# Side-chain edits in a nanobody directed at a Microbacterium DUF2383 protein

A helical methionine, flanked by a lysine and small nonpolar side chains, lay at the centre of the site examined here. The target was a DUF2383 domain-containing protein from an unclassified Microbacterium, and the binder was a 125-residue nanobody (VHH). Nothing was measured: all structures and outcomes were computational predictions.

Target sequence: MNAQPERDPAKQLVTAKMLVAMFEAQLTEYADMSDHDRENTERGQDLTQRLPGLHQGHTHWTQRVKDLEHHITHTTSDTA

Starting nanobody, numbered sequentially rather than by an antibody scheme: QVQLVESGGGVVQTGDSLMLSCTVSGHTSSSLIIGWFRQTPRKQREFVAAISWLVGPSIYGNSVKGRFTVSRDNAKNMVYLRMNSLKPEDTAVYFCAVLNPSGTNILRSRGYGYWGQGTQVTVSS

Backbone model:
Amino acid sequence: MNAQPERDPAKQLVTAKMLVAMFEAQLTEYADMSDHDRENTERGQDLTQRLPGLHQGHTHWTQRVKDLEHHITHTTSDTA
Amino acid sequence: QVQLVESGGGVVQTGDSLMLSCTVSGHTSSSLIIGWFRQTPRKQREFVAAISWLVGPSIYGNSVKGRFTVSRDNAKNMVYLRMNSLKPEDTAVYFCAVLNPSGTNILRSRGYGYWGQGTQVTVSS
């Protein structure tokens, strides 16, 4: 079992895309809730409390995907 | 060329379980993301679940979270969708698909470039 930090940009990219999807799914769940359910269910209250963090996570990992895609493109296409 | 073949669909009753299989062949990369989608005749394809060939976390659509589980067996080139507590609303054609390398949004069908032919799941009341 290898304990080394992940250094493979392609694997890092897969991980980042999965994280974006995880945050986006929760944001979509919140957006699809009624105001009543947001205020009156345990799940709605939890998502409301975490909403700033969900937006921050989505923004962070979306940017990470972009950065990784640029890195892979420039590394792959740089033949000099 | 990546090829996908779904199997395991059928007619079941409300409350039953069913497991779908997806054989993923012809790939040369270990960084695949495989998604499950479903479609009824009057609706666009709905995201069901996704799993990475490399990393463990799975993503689920909100309508199936807690009832469905996606898993993989890399040695057999298989992805599975275990569907528990089935409802009539789960009636659809189920597709597995592979996200394009350029695809960013795992939750949307337009990012997927390789699709199986689909398998029908019908849940009667």

In the starting model, nanobody residues I33, S52, I59 and I106 surrounded target M18, while the backbone of P101 and G103 hydrogen-bonded to target K17. Nanobody L54 lay against target K11 at one end of the site, and CDR3 met target E24 toward the other. This design served as the initial lead, and each variant was made from and compared with the current lead.

## 1. S31L, A50L and P57L

In the presence of S31L, A50L and P57L, predicted binding was greatly diminished. S31 in CDR1 had grazed target A10 and V14, while A50 and P57 in CDR2 had grazed target M18. The variant could not be placed reliably. Three leucines may have crowded the helix, but their effects were not separated.

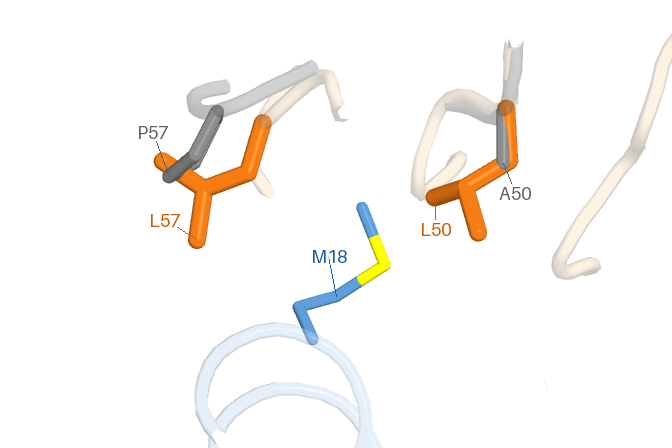
P57L and A50L near target M18, overlaid on the earlier pose, with old side chains in gray, new ones in orange and target residues in blue. Dashes in these pictures mark polar contacts in a single prediction; the discussion ignores those that don't recur across predictions.

## 2. I33T, A50V and G103S

With I33T, A50V and G103S, the modelled association seemed to deteriorate. I33 in CDR1 had rested against target V14, K17 and M18, with A50 at the edge of that methionine, and the G103 backbone in CDR3 had bonded to target K17. No dependable pose emerged. Threonine may have covered the nonpolar patch less well than isoleucine, although no single edit could be blamed.

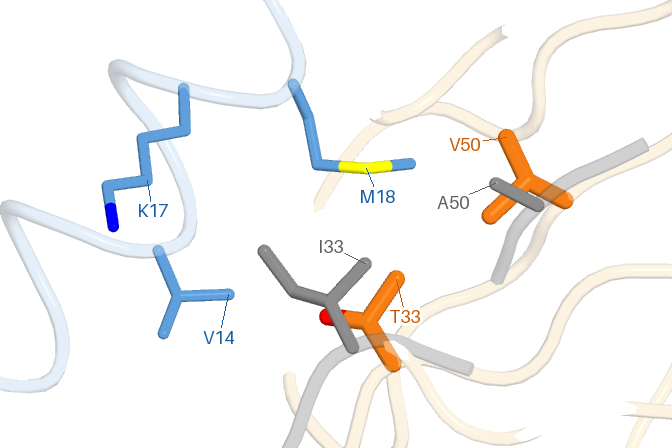
I33T and A50V with target V14, K17 and M18.

## 3. I59Y

Against the current lead, I59Y was predicted to bind far more weakly. This CDR2 isoleucine had nestled among target M18, A21 and M22, whereas the tyrosine variant had no well-defined binding mode. The patch probably suited a compact aliphatic group better than a long, rigid ring with a polar tip.

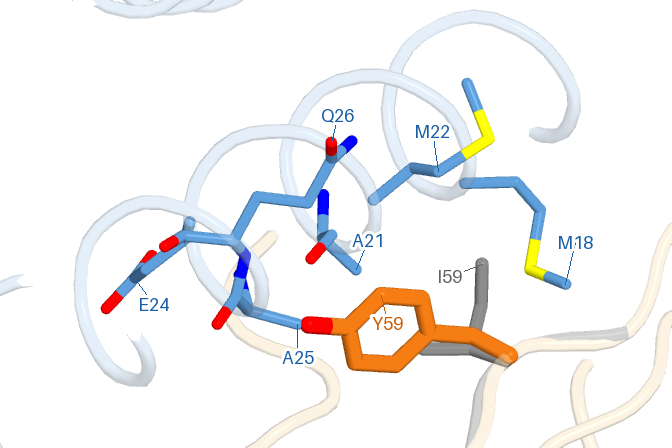
I59Y overlaid on the earlier pose, with target M18, A21, M22 and E24 to Q26.

## 4. L54Q

In the presence of L54Q, computed binding appeared greatly enhanced. Leucine at this CDR2 position had leaned only on target K11. Glutamine kept that contact, reached target V14, and hydrogen-bonded to target T15 and the K11 backbone. A flexible chain ending in an amide apparently suited this partly polar surface. The variant became the current lead.

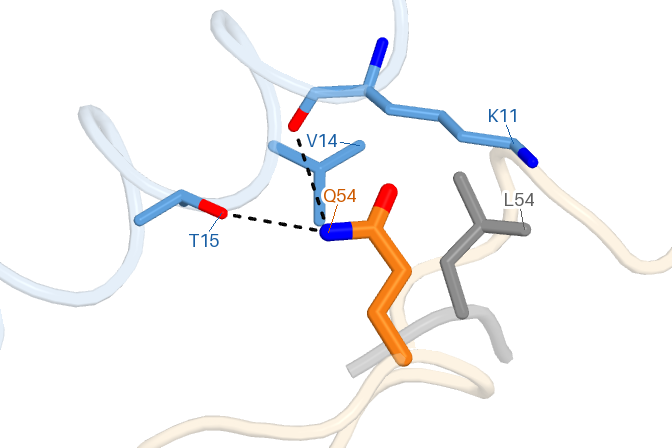
L54Q with target K11, V14 and T15.

## 5. I33Y, P57Y and L99Q

With I33Y, P57Y and L99Q, the predicted association deteriorated sharply. In the current lead, I33 covered target V14, K17 and M18, P57 lay on target M22, and L99 in CDR3 skimmed target K17. The variant's position was too uncertain to assign contacts. Two added rings close to the helix were a plausible, unproven cause.

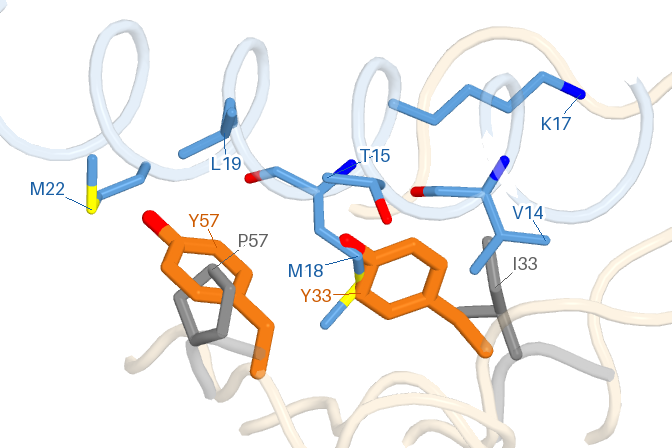
P57Y and I33Y overlaid on the earlier pose, with target residues including V14, K17, M18 and M22.

## 6. S31H, I51L and L107V

Compared with the current lead, S31H, I51L and L107V gave much weaker modelled binding. S31 had been marginal to target A10 and V14, as had CDR2 residue I51 to target M18, but L107 in CDR3 had packed against target A21, E24 and A25. No trustworthy complex resulted. Valine may have fallen short of that patch, or histidine may have fitted poorly at the other end.

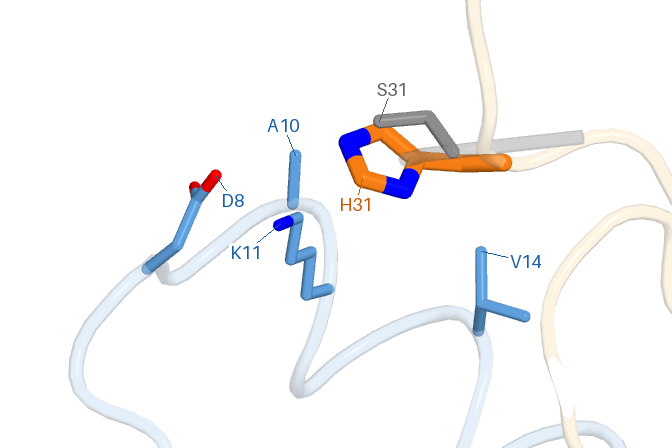
S31H with target D8, A10, K11 and V14.

## 7. P57L

In the presence of P57L, predicted binding appeared diminished. Proline had rested on target M22, and leucine settled on target M18 instead. Nanobody Q54 also lost its packing against target V14 and its bond to the K11 backbone. Proline restricts the backbone and may have held CDR2 in a shape that helped its neighbours.

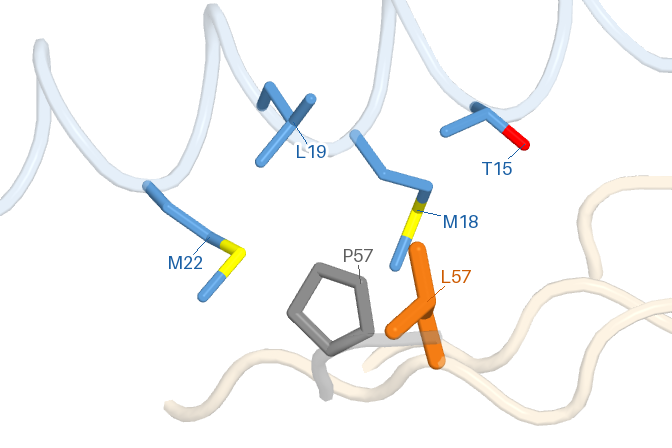
P57L with target T15, M18, L19 and M22.

## 8. S30R, S58A and I59T

With S30R, S58A and I59T, the computed association worsened markedly. S30 in CDR1 and S58 in CDR2 had only brushed target K11 and M18, respectively, while I59 had engaged target M18, A21 and M22. The variant found no convincing pose. Arginine near a lysine could have been repulsive, and threonine offered less nonpolar surface, but neither effect was isolated.

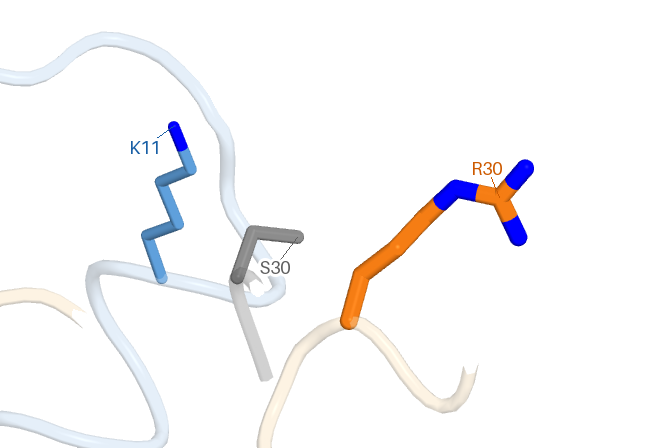
S30R overlaid on the earlier pose, with target K11.

## 9. N105K, I106F and L107R

Relative to the current lead, N105K, I106F and L107R left predicted binding far weaker. In CDR3, N105 had lightly touched target E24, I106 had covered target K17, M18 and A21, and L107 had covered target A21, E24 and A25. No reliable placement was obtained. Any attraction of the new positive charges to the glutamate was presumably outweighed by disturbed aliphatic packing.

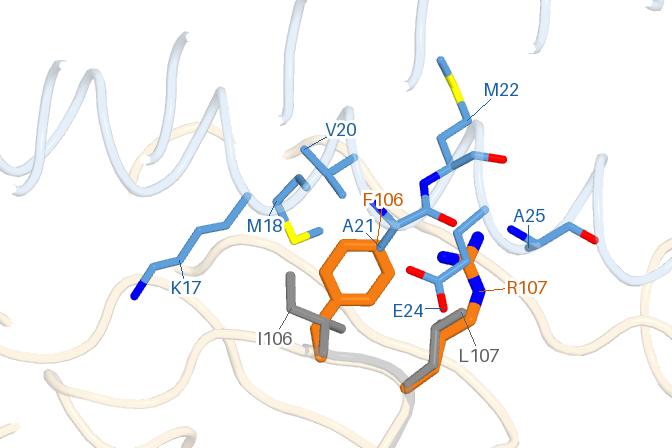
I106F and L107R overlaid on the earlier pose, with target residues including K17, M18, A21, E24 and A25.

## 10. S30W, S31V and A50Y

In the presence of S30W, S31V and A50Y, modelled binding was severely diminished. The original residues had made only glancing contacts: S30 with target K11, S31 with target A10 and V14, and A50 with target M18. The new interface remained undefined. All three edits added bulk, suggesting that light contact need not mean spare room.

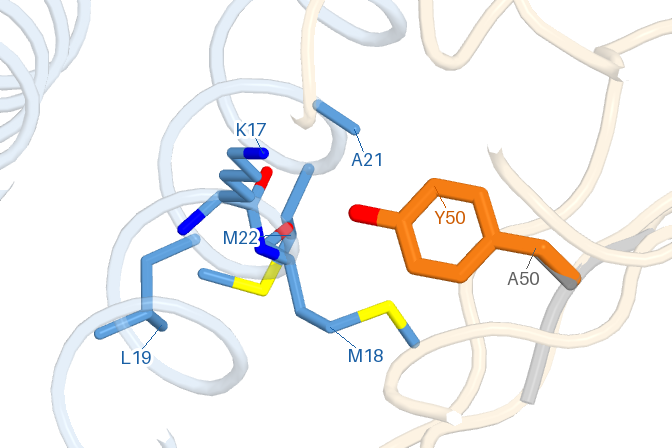
A50Y overlaid on the earlier pose, with target K17, M18, L19, A21 and M22.

## 11. G103S

With G103S, the predicted association seemed to improve. Serine preserved the backbone hydrogen bond to target K17. Nanobody T104 gained packing against that lysine and P57 against target M18, although Q54 lost its bond to the target K11 backbone. Being less flexible than glycine, serine may have steadied CDR3. The result also pointed to I33T or A50V as the likelier liability in variant 2. G103S joined L54Q in the current lead.

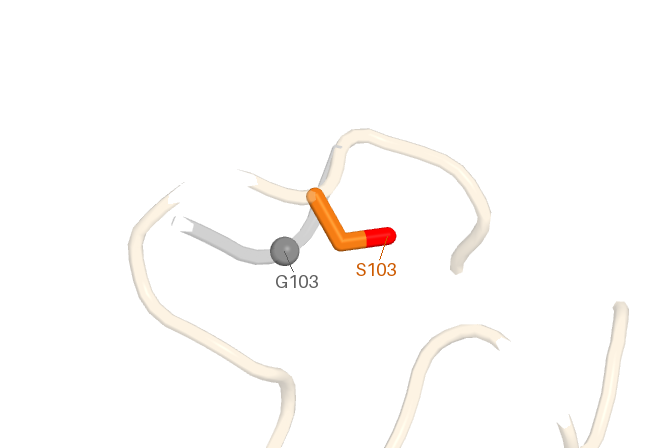
G103S, with no target residue near enough to be drawn.

## 12. P57L, L99F and I106V

Against the current lead, P57L, L99F and I106V were computed to bind much more weakly. L57 retained proline's contacts with target M18 and L19, F99 pressed more closely on target K17, and V106 kept target K17 and A21 but released M18. Nanobody L107 gained target A21, yet I33 and T104 lost target K17, and Q54 lost target V14. The phenyl ring may have disturbed the lysine's other partners.

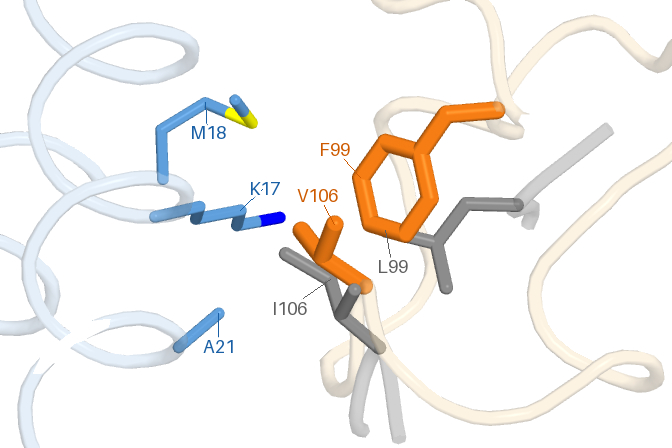
I106V and L99F with target K17, M18 and A21.

## 13. L99F

In the presence of L99F alone, predicted binding was again greatly diminished. Like leucine, phenylalanine scarcely reached target K17, but nanobody I33 and T104 again lost their packing against it. Hydrogen bonds from Q54 to target T15 and the K11 backbone did not compensate, nor did packing of L107 on target A21. Position 99 therefore seemed to act indirectly, by shaping the surroundings of target K17.

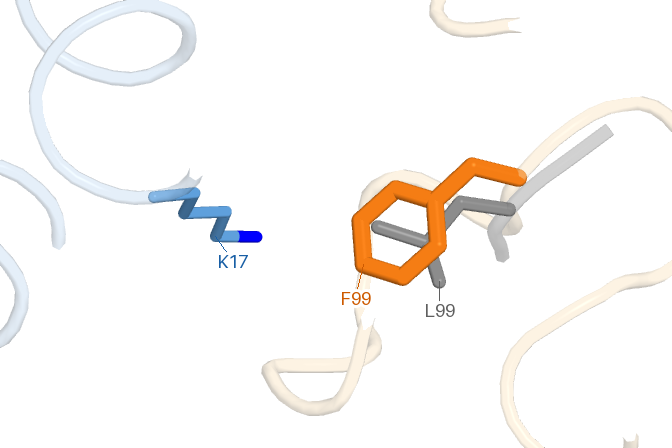
L99F with target K17.

## 14. S52L

With S52L, the modelled association deteriorated steeply. In the current lead, this CDR2 serine sat just within reach of target V14 and M18. Leucine instead lay against target A21 and M22, with the nanobody in a different pose. The original arrangement probably had no space for the larger side chain.

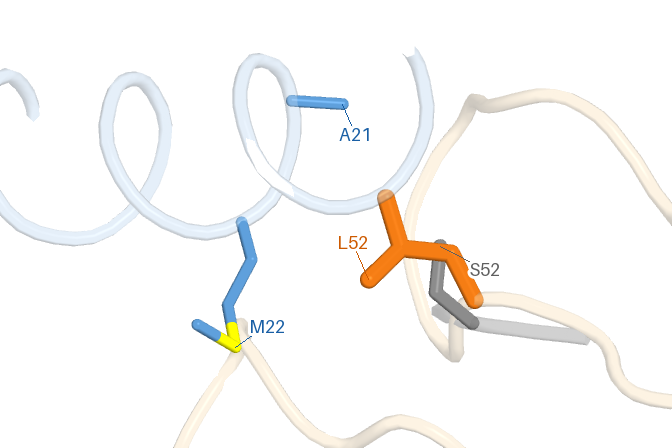
S52L with target A21 and M22, the previous binder overlaid on the new pose.

## 15. S31N, N100D and I106V

Compared with the current lead, S31N, N100D and I106V gave stronger predicted binding. N31 settled against target A10, which serine had only grazed. D100 in CDR3 stayed at the fringe of target K17, where its negative charge may have been favourable, although no salt bridge appeared. V106 kept target K17 and A21 while giving up M18, and nanobody L107 gained target A21. The benefit could not be assigned to one edit, and all three were carried forward.

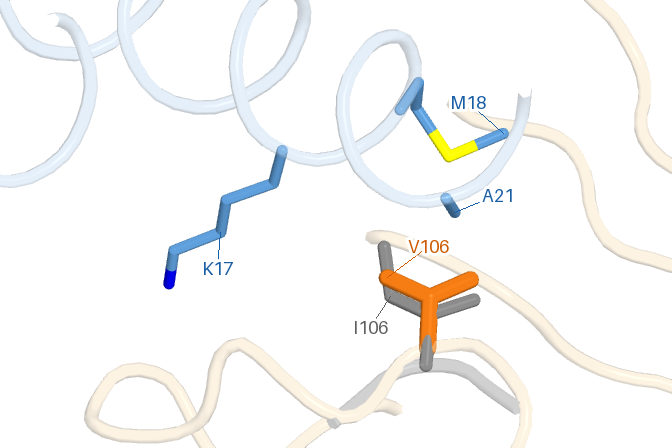
I106V with target K17, M18 and A21.

## 16. N31I

In the presence of N31I, computed binding appeared greatly diminished. Asparagine had rested on target A10, whereas isoleucine made no consistent target contact. Nanobody L32 gained target V14 and I59 gained target M18, but S52 lost target M18, and Q54 lost its packing on target K11 and V14. A branched nonpolar residue here may have shifted CDR1 and unseated the adjacent CDR2. The edit was not retained.

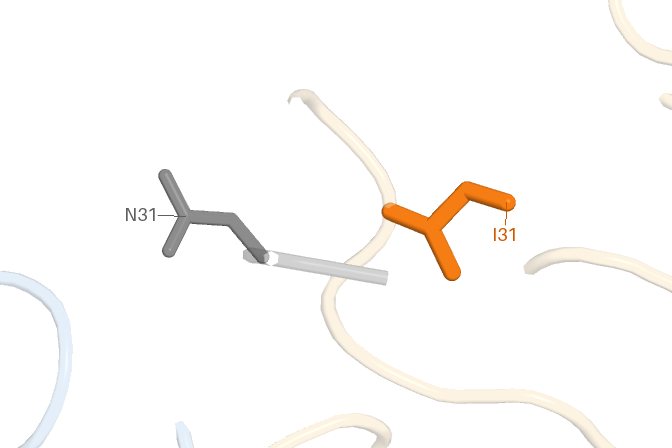
N31I, with the previous binder overlaid on the new pose and no target residue near enough to be drawn.

## Final design and preferences of the site

Variant 15 was the best overall, carrying S31N, L54Q, N100D, G103S and I106V. It was predicted to bind far better than the starting nanobody, with a confidently modelled interface.

Final sequence: QVQLVESGGGVVQTGDSLMLSCTVSGHTSSNLIIGWFRQTPRKQREFVAAISWQVGPSIYGNSVKGRFTVSRDNAKNMVYLRMNSLKPEDTAVYFCAVLDPSSTNVLRSRGYGYWGQGTQVTVSS

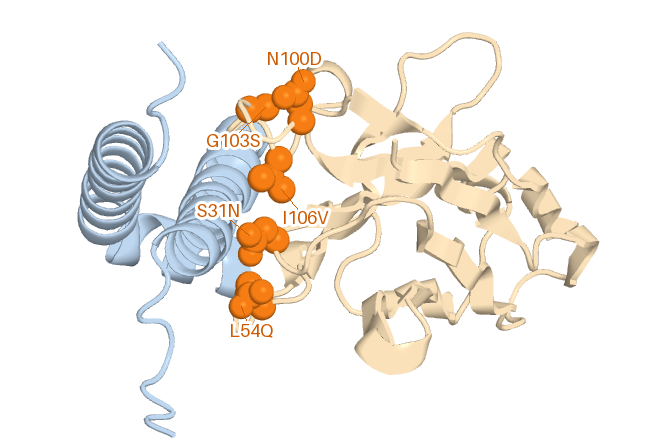
The final complex, with the target in pale blue, the nanobody in pale orange and side chains that differ from the start as orange spheres.

The predictions favoured compact nonpolar side chains along the target helix from V14 to A25: nanobody I33, P57, I59 and L107, with valine or isoleucine at 106 and a small S52 beside target M18. Toward target A10, K11 and T15, they favoured amides over branched hydrocarbons, namely glutamine at nanobody position 54 and asparagine at 31. Q54 ultimately kept its packing but not its hydrogen bonds, and the nanobody V55 backbone bonded to target T15.

Around target K17, the favoured arrangement combined backbone hydrogen bonds from nanobody P101 and S103 with packing from I33, T104 and V106. At the periphery, framework N62 touched target E29 and framework K65 formed a salt bridge with it, despite the nearby like charge of target R43. Neither framework position was varied.

Single edits argued against tyrosine at nanobody position 59, leucine at 52 or 57, phenylalanine at 99 and isoleucine at 31. Every variant that added an aromatic ring or a positive charge fared much worse, although most carried several edits. Overall, the predictions favoured modest polar changes around a preserved, closely fitted nonpolar centre.